# Mutating an antibody Fv against a helix-turn-helix protein

The target is a helix-turn-helix domain-containing protein from Aquabacterium sp. A7-Y.

Target sequence: MDVVEAFGEVLRAERLQRQLTQGDLALRAGLHLQHISKIERGDSGPTLVTVFALADALELSVPALMELVVRKISSGRRASRDK

Starting Fv, with heavy and light chains each numbered sequentially: VH: QVQLVQSGAEVKKPGESVKVSCKASGYTFTKRFLHWVRQAPGQGLEWMGWILPQNGVTQYNEKFKGRVTITADKSTSTAYMELSSLRSEDTAVYYCARLTNDKAYWGQGTTVTVSS VL: DIQMTQSPSSLSASVGDRVTITCKASQNIYSFLAWYQQKPGKAPKLLISSASSLQSGVPSRFSGSGSGTDFTLTISSLQPEDFATYFCQQTLLMPFTFGQGTKVEIK

Predicted structure:
């Protein structure tokens, strides 16, 4: 699984655990809704600045967010959408 | 600096409700999850739930679902936790807290005593 | 829910002793573990996040290690101000559960 796909899956899983809509996350991160949607689908890779903004919006440190991404790449498994 | 100031101690009877307030300062109240955690005498900590004040979205520990309601007033930067149908085992210190995976700021705690 | 089990429940130690407290998760939590210190009548204080990341202002005698299900808090040389109760917490999945605590008492 490539890093862009893995990041998108992790972002979606952590957002859903917090019961946030994509719009809620966009507002918190100071990003456009369409940008969140593209990132979650794996259609667009986030910039470094965007990674920091998303981590802050999820209330995760950047290292914690990236641990989830690295483990997603290693496992090749999709993040649970039911969480 | 982040500061969370809670309402004073409460003494209640079984079957009543209690509503604890938590006034936040030193950060953007609407943009941050605020947690509620309780601690029974001589016991460990128990996560009750959280709220995002921006849109009022909440999640609760299933143990308390149906009895706990967490709300926020954005205009006063104040969150509330209401616990209904109180029982003696609800006697505890109730904390509000701003918790992330790498930061923690706690209110001073509010003692709620439930006795006949 | 993820159960967090601490060991021991209490211990007695002298100033200067090395103290080790363990925490076991009922399922893999990767590195999503925090350690708190709590003194009587006070709110908990975060010491360590992400299993091993020491919080600013926390003395370097505190360290955390582990990943997966088994985690350790170590105090390398116990000081008088370290007599307290210590809690672990998993921060991966709601509800964010705590260990039952370990009381460190003066010998």
């Amino acid at each position: 699984m490539d890093v862009v796909e893995a990041f998108g899956e992790v972002l979606r899983a952590e957002r859903l655990q917090r019961q946030l809509t994509q719009g809620d996350l966009a507002l918190r991160a100071g990003l456009h809704l369409q940008h969140i949607s593209k990132i979650e689908r794996g259609d667009s890779g986030p910039t470094l600045v965007t990674v920091f903004a998303l981590a802050d919006a999820l209330e995760l440190s950047v290292p914690a967010l990236m641990e989830l991404v690295v483990r997603k790449i290693s496992s090749g498994r999709r993040a649970s959408r039911d969480k | 600096q982040v500061q969370l100031v809670q309402s004073g101690a409460e003494v209640k009877k079984p079957g009543e409700s209690v509503k604890v307030s938590c006034k936040a300062s030193g950060y953007t109240f609407t943009k941050r999850f605020l947690h509620w955690v309780r601690q029974a005498p001589g016991q460990g900590l128990e996560w009750m739930g959280w709220i995002l004040p921006q849109n009022g979205v909440t999640q609760y520990n299933e143990k308390f679902k149906g009895r706990v309601t967490i709300t926020a007033d954005k205009s006063t930067s104040t969150a509330y936790m209401e616990l209904s149908s109180l029982r003696s085992e609800d006697t505890a210190v109730y904390y509000c807290a701003r918790l992330t995976n790498d930061k923690a700021y706690w209110g001073q705690g509010t003692t709620v005593t439930v006795s006949s | 829910d993820i159960q967090m089990t601490q060991s021991p429940s209490s211990l007695s130690a002298s100033v200067g002793d090395r103290v080790t407290i363990t925490c076991k998760a009922s399922q893999n939590i990767y590195s999503f573990l925090a350690w708190y210190q709590q003194k009587p009548g006070k709110a908990p204080k975060l010491l360590i996040s992400s299993a091993s990341s020491l919080q600013s202002g926390v003395p370097s005698r505190f360290s955390g290690s582990g990943s997966g299900t088994d985690f350790t808090l170590t105090i390398s040389s116990l000081q008088p101000e370290d007599f307290a109760t210590y809690f672990c917490q998993q921060t991966l999945l709601m509800p964010f559960t705590f260990g039952q605590g370990t009381k460190v008492e003066i010998k």

All structures and binding outcomes here are computed predictions, and none is measured in an assay.

## Heavy T58Q/N101K

Q: Is binding predicted to be enhanced by heavy T58Q/N101K?

A: No, greatly diminished, so the starting design remains the current lead. Heavy T58 in CDR-H2 only grazes target Q19, while heavy N101 in CDR-H3 rests on target L60 and hydrogen-bonds to the S61 backbone. The mutant cannot be placed reliably on the target. A long lysine may be ill suited to that short-range bond.

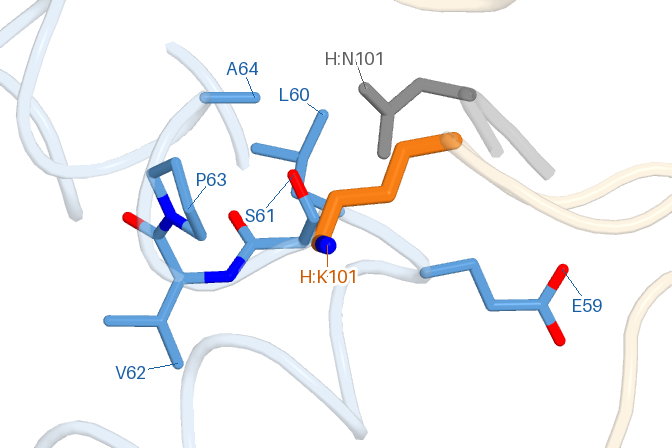
Heavy N101K, laid onto the lead's pose near target L60 and S61, with the old side chain gray, the new one orange and target residues blue. Here and below, any dashes link polar atoms that lie close in one sampled model; the text counts only contacts that most of the models share.

## Heavy F33Y/N55S

Q: Is heavy F33Y/N55S expected to be affinity-enhancing or affinity-reducing?

A: Expected to be strongly reducing, and it is dropped. Heavy F33 in CDR-H1 lies against target R18, L20 and E59, and its backbone bonds to E59. Heavy N55 in CDR-H2 hydrogen-bonds to target D24. Tyrosine's hydroxyl might crowd the site, or serine might fall short of D24, but the new pose is too uncertain to tell.

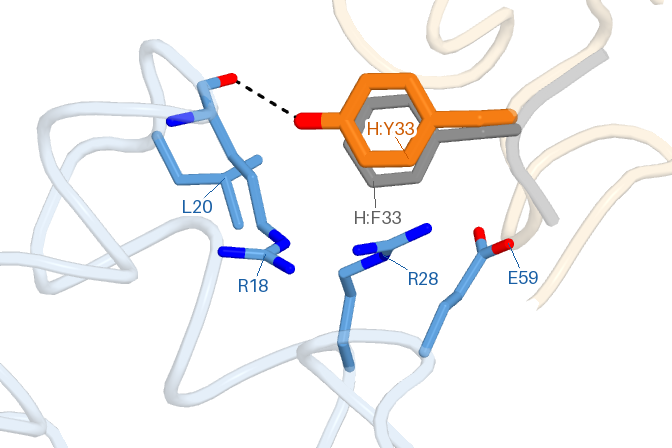
Heavy F33Y with target R18, L20, R28 and E59.

## Heavy F33R/T100R

Q: Does heavy F33R/T100R likely improve, impair or maintain binding?

A: It likely impairs it severely, and the lead stands. Both heavy F33 and heavy T100, in CDR-H3, touch target E59. Arginines might seem natural partners for that acid, yet no dependable complex emerges. Position 33 also faces target R18, which could repel a positive charge.

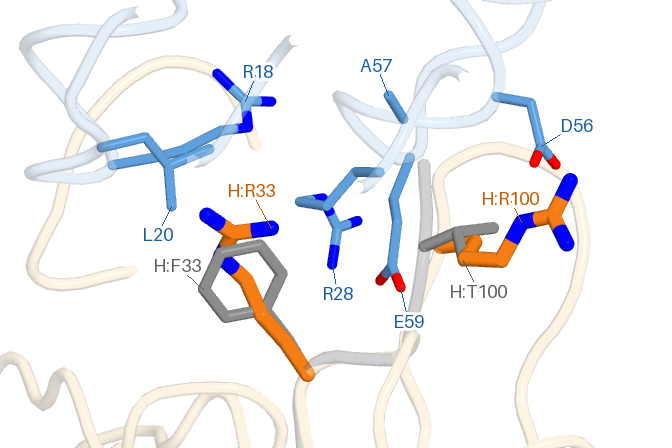
Heavy F33R/T100R, laid onto the lead's pose near target R18, D56 and E59.

## Light F32H/L93S

Q: What is the predicted effect of light F32H/L93S on binding?

A: Very unfavourable, so neither mutation is kept. Light F32 in CDR-L1 covers target A64, E67 and L68, whereas light L93 in CDR-L3 only brushes target Q17. The mutant's placement is unresolved. Polar histidine is plausibly a poorer cover for this largely nonpolar helix surface.

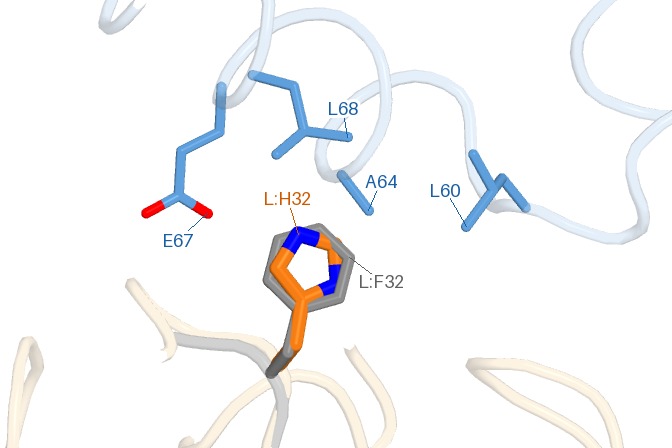
Light F32H with target L60, A64, E67 and L68.

## Heavy N101L with light Y30R

Q: Does the model predict enhanced binding for heavy N101L with light Y30R?

A: No, sharply diminished, and the lead is unchanged. Leucine's side chain cannot hydrogen-bond to target S61. In CDR-L1, light Y30 leans on target R71, so arginine would bring like charges together. Either could explain why the model finds no convincing fit.

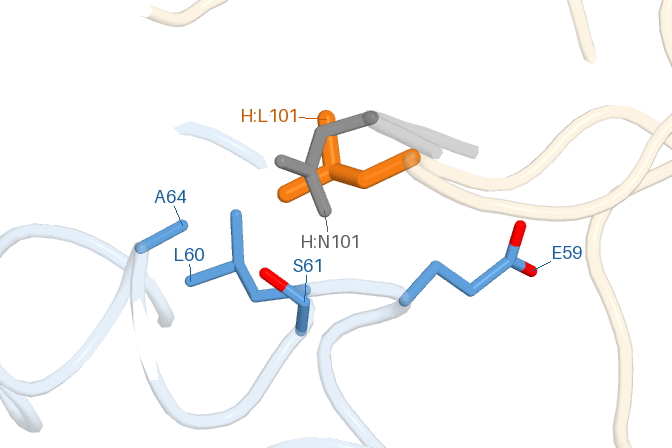
Heavy N101L with target E59, L60, S61 and A64.

## Heavy R32K with light Y30E

Q: Should heavy R32K with light Y30E be expected to raise or lower affinity?

A: Expected to lower it greatly, and it is set aside. Heavy R32 in CDR-H1, though near the like-charged target R28, forms a salt bridge with target D56 and bonds to its backbone. Lysine keeps the charge but may not manage both. Light E30 could in principle pair with target R71, but it gives up the ring, and no trustworthy pose supports that pairing.

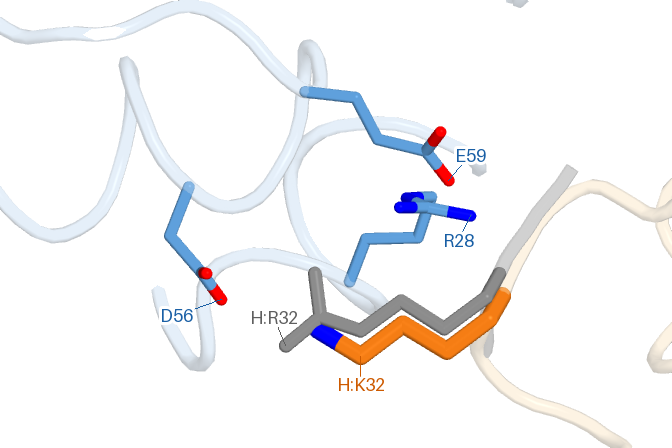
Heavy R32K with target R28, D56 and E59.

## Heavy F33Y/N101P

Q: Is heavy F33Y/N101P likely to improve, impair or maintain binding?

A: Likely to impair it badly, leaving the lead in place. Proline has no hydrogen-bond donor to offer target S61 and may bend CDR-H3. The binding mode becomes uncertain, and since F33Y again has a companion, its own effect beside target R18 is unknown.

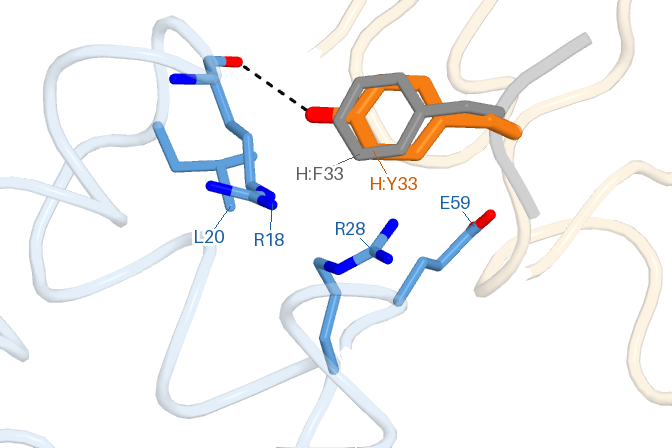
Heavy F33Y with target R18, L20, R28 and E59.

## Heavy L99I with light S50V

Q: How is heavy L99I with light S50V predicted to affect binding?

A: Very unfavourably, and it is discarded. Heavy L99 in CDR-H3 scarcely reaches target E59, and light S50 in CDR-L2 makes no lasting contact, yet the mutant has no well-defined pose. Contacts do not explain this. The beta-branched replacements may disturb the loops themselves.

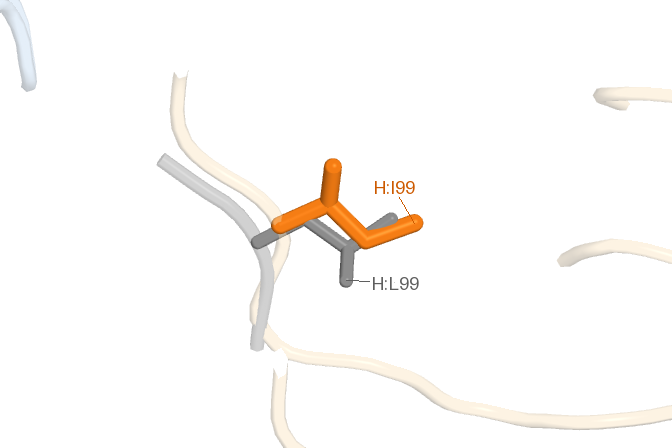
Heavy L99I, with no target residue close enough to draw.

## Heavy N101D with light L92R

Q: Is predicted binding enhanced by heavy N101D with light L92R?

A: Yes, enhanced, and this design becomes the current lead. Light L92 in CDR-L3 merely skims target Q17 and L68, but R92 lies along L68 and forms a salt bridge with target E14. Arginine suits such a spot, with a nonpolar stem and a charged tip.

Heavy D101 keeps the bond to the target S61 backbone, adds one to its side chain, and rests on S61 instead of L60. Heavy F33 loses touch with target L20. Either mutation could account for the gain.

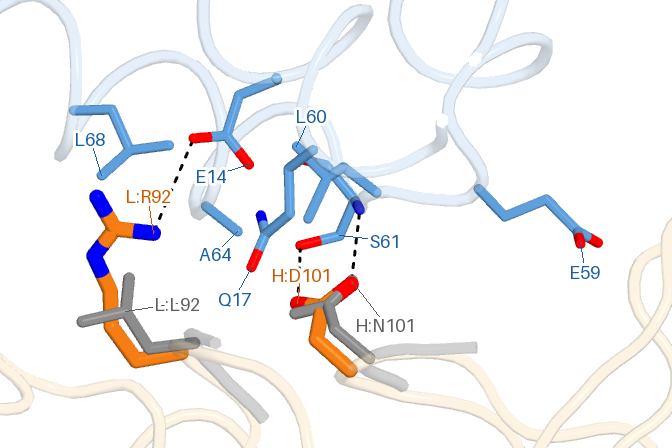
Heavy N101D and light L92R with target E14, L60, S61 and L68.

## Light Y30L/R92T

Q: Is light Y30L/R92T expected to strengthen or weaken binding?

A: Expected to weaken it greatly, so Y30 and R92 stay. Light T92 loses both target E14 and L68, only grazing Q17. Light L30 still meets target R71 but trades L68 for E67, and heavy D101 no longer nestles against target S61. Losing the salt bridge and uncovering L68 are plausible causes.

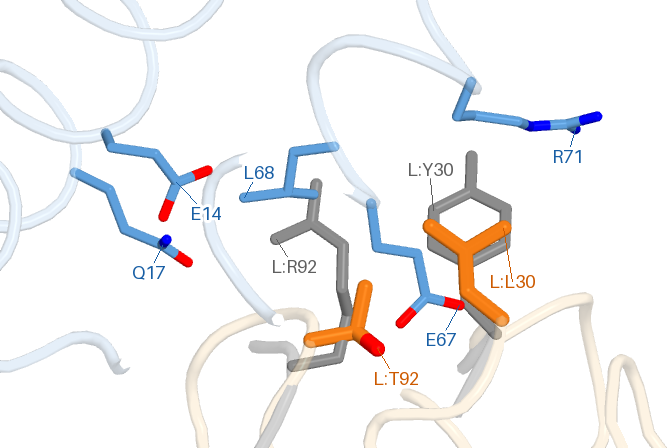
Light Y30L/R92T with target E14, Q17, E67, L68 and R71.

## Heavy F33H with light S31V

Q: Will heavy F33H with light S31V likely improve, impair or maintain binding?

A: It likely impairs it heavily, and is not adopted. Heavy H33 adds a hydrogen bond to target E59 but leaves R18, and heavy R98 loses its salt bridge to E59. Light S31 in CDR-L1 bonds to target E67 through both backbone and side chain, whereas valine simply touches it. The new bond apparently cannot offset these losses.

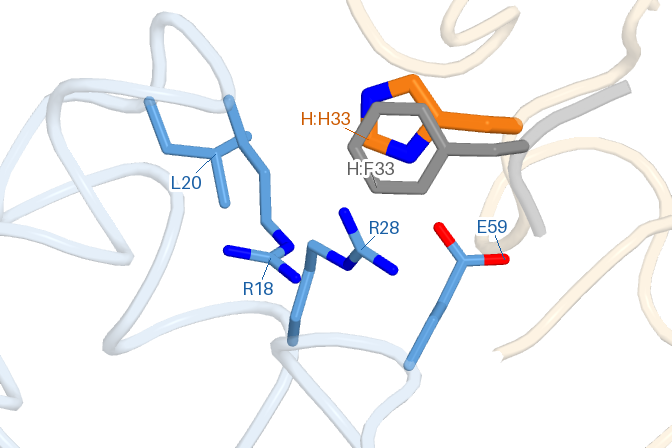
Heavy F33H with target R18, L20, R28 and E59.

## Heavy T100R with light M94S

Q: What does the model predict for binding with heavy T100R and light M94S?

A: Unfavourable: binding suffers, and the lead holds. Heavy R100 stays against target E59 and gains a salt bridge to D56. In CDR-L3, light M94 lies on target Q17, which the short serine hardly reaches. That lost packing may outweigh the bridge, or R100 may add little because heavy R32 already pairs with D56.

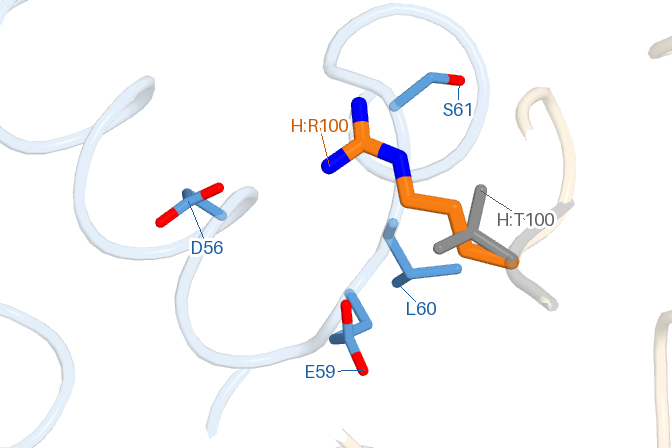
Heavy T100R with target D56, E59, L60 and S61.

## Heavy N55I/T58L

Q: Is binding predicted to be enhanced by heavy N55I/T58L?

A: No, much diminished, and the design is dropped. Isoleucine cannot replace the hydrogen bond from heavy N55 to target D24, and leucine puts nonpolar bulk near target Q19. Greasy side chains may suit this polar patch poorly, though the mutant's pose is too doubtful to check.

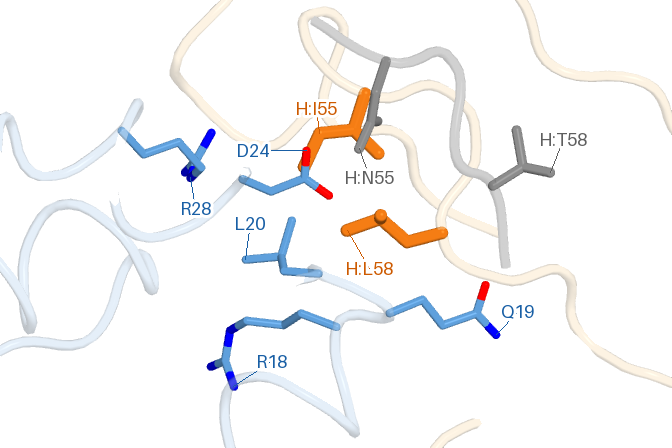
Heavy N55I/T58L, laid onto the lead's pose near target Q19, D24 and R28.

## Heavy R32Y/F33N

Q: Is heavy R32Y/F33N expected to enhance or reduce affinity?

A: Expected to reduce it steeply, so the lead remains. In this lead, heavy R32 forms salt bridges with target D56 and E59, while F33 spans R18 and E59. The mutations remove the charge from one position and the ring from the other, which may be why no credible complex results.

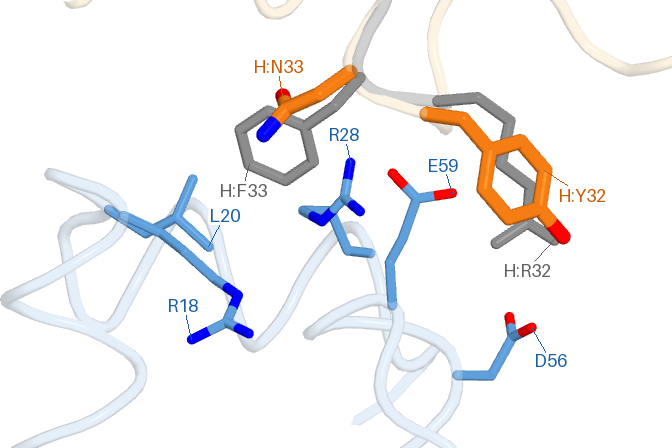
Heavy R32Y/F33N, laid onto the lead's pose near target R18, D56 and E59.

## Light P95S/F96Y

Q: Does light P95S/F96Y likely improve, impair or maintain binding?

A: It likely improves it greatly, and becomes the current lead. Neither CDR-L3 position has a stable contact with the target, before or after. The new contacts lie in CDR-H2, where heavy W50 reaches target Q19, and heavy Q54 settles against target R28 and hydrogen-bonds to it. The effect seems indirect, perhaps through loop shape or the way the heavy and light chains meet.

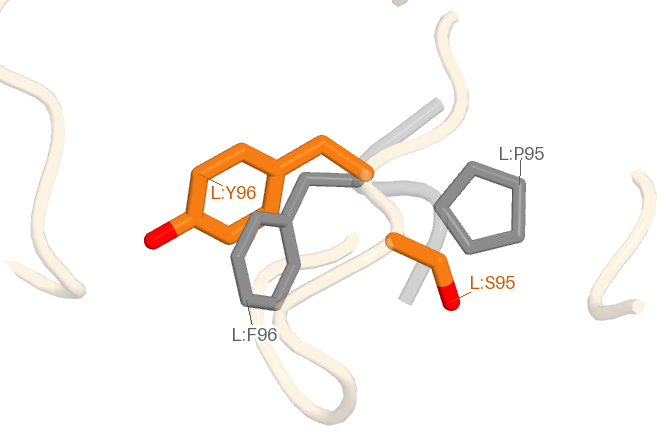
Light P95S/F96Y, with no target residue close enough to draw.

## Heavy R32F with light S31I

Q: What effect is heavy R32F with light S31I predicted to have on binding?

A: A very unfavourable one, and both are discarded. Phenylalanine cannot form the salt bridge from heavy R32 to target D56, and isoleucine lacks the hydroxyl that light S31 offers target E67. The model cannot settle on a pose, consistent with these acids needing polar partners.

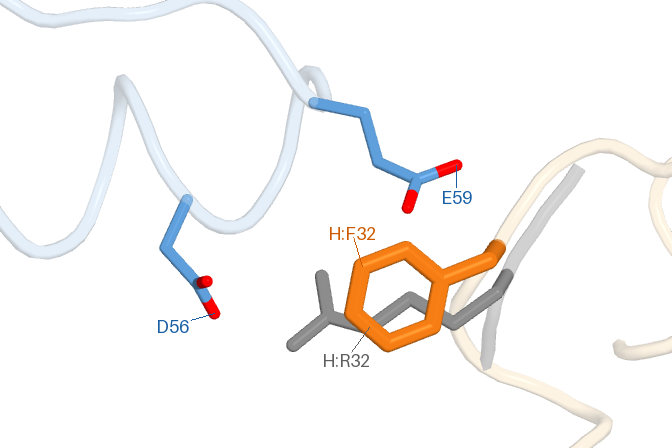
Heavy R32F, laid onto the lead's pose near target D56 and E59.

## Heavy Q54E/D101N

Q: Is predicted binding enhanced by heavy Q54E/D101N?

A: Yes, enhanced, and it becomes the current lead. Heavy E54 stays against target R28 and turns a hydrogen bond into a salt bridge. Heavy N101, the original residue, keeps the bonds to the backbone and side chain of target S61, so these do not require a negative charge. Heavy R98 loses its bridge to target E59. The new charge pair is a plausible source of the gain, though the reversion may contribute.

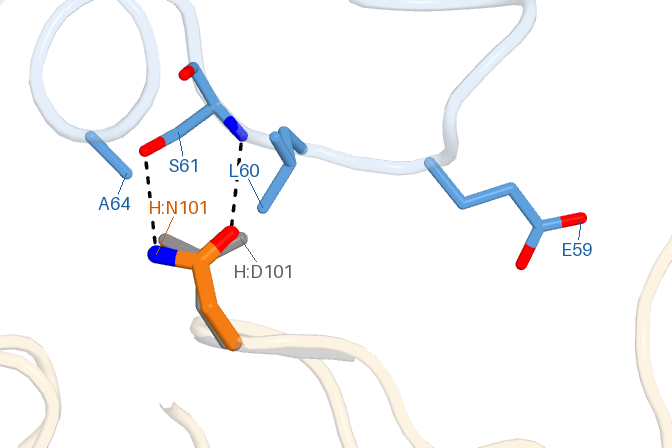
Heavy D101N with target E59, L60, S61 and A64.

## The resulting design

The best design carries heavy Q54E and light L92R/P95S/F96Y. It is predicted to bind far better than the start, with a confidently modelled interface.

Final sequence: VH: QVQLVQSGAEVKKPGESVKVSCKASGYTFTKRFLHWVRQAPGQGLEWMGWILPENGVTQYNEKFKGRVTITADKSTSTAYMELSSLRSEDTAVYYCARLTNDKAYWGQGTTVTVSS VL: DIQMTQSPSSLSASVGDRVTITCKASQNIYSFLAWYQQKPGKAPKLLISSASSLQSGVPSRFSGSGSGTDFTLTISSLQPEDFATYFCQQTRLMSYTFGQGTKVEIK

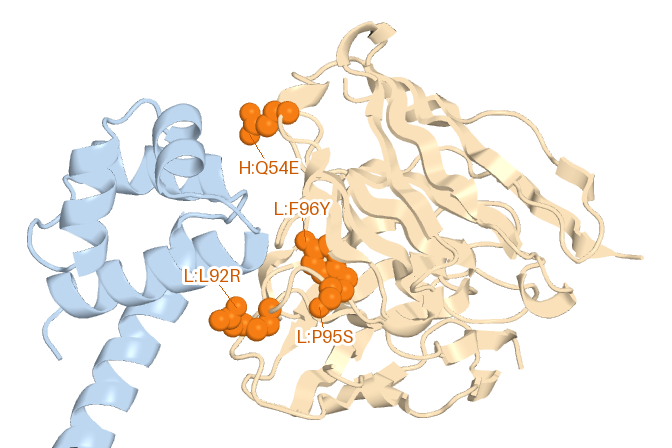
The whole final complex, with the target pale blue, the binder pale orange and side chains that differ from the start as orange spheres.

## What this target wants from a binder

Because mutations come in pairs, preferences at single positions are inferences. The predictions favour matched charges: arginine at heavy 32 for target D56 and E59, glutamate at heavy 54 for target R28, and arginine at light 92 for target E14. They favour small hydrogen-bonding side chains elsewhere, with asparagine or aspartate at heavy 101 for target S61 and serine at light 31 for target E67.

Aromatic rings provide much of the modelled packing. Heavy F33 and W50 lie against target R18, while light Y30 and F32 cover the helix from target A64 to R71. Light M94 adds contact around target Q17 and R18. Behind the interface, the predictions strongly favour light S95 and Y96 together.

They disfavour designs that replace heavy F33 or light Y30 or F32, or that put nonpolar side chains where the binder bonds to target D56, S61 or E67. An added salt bridge may not make up for lost packing, and even mild changes away from the contacts can be costly.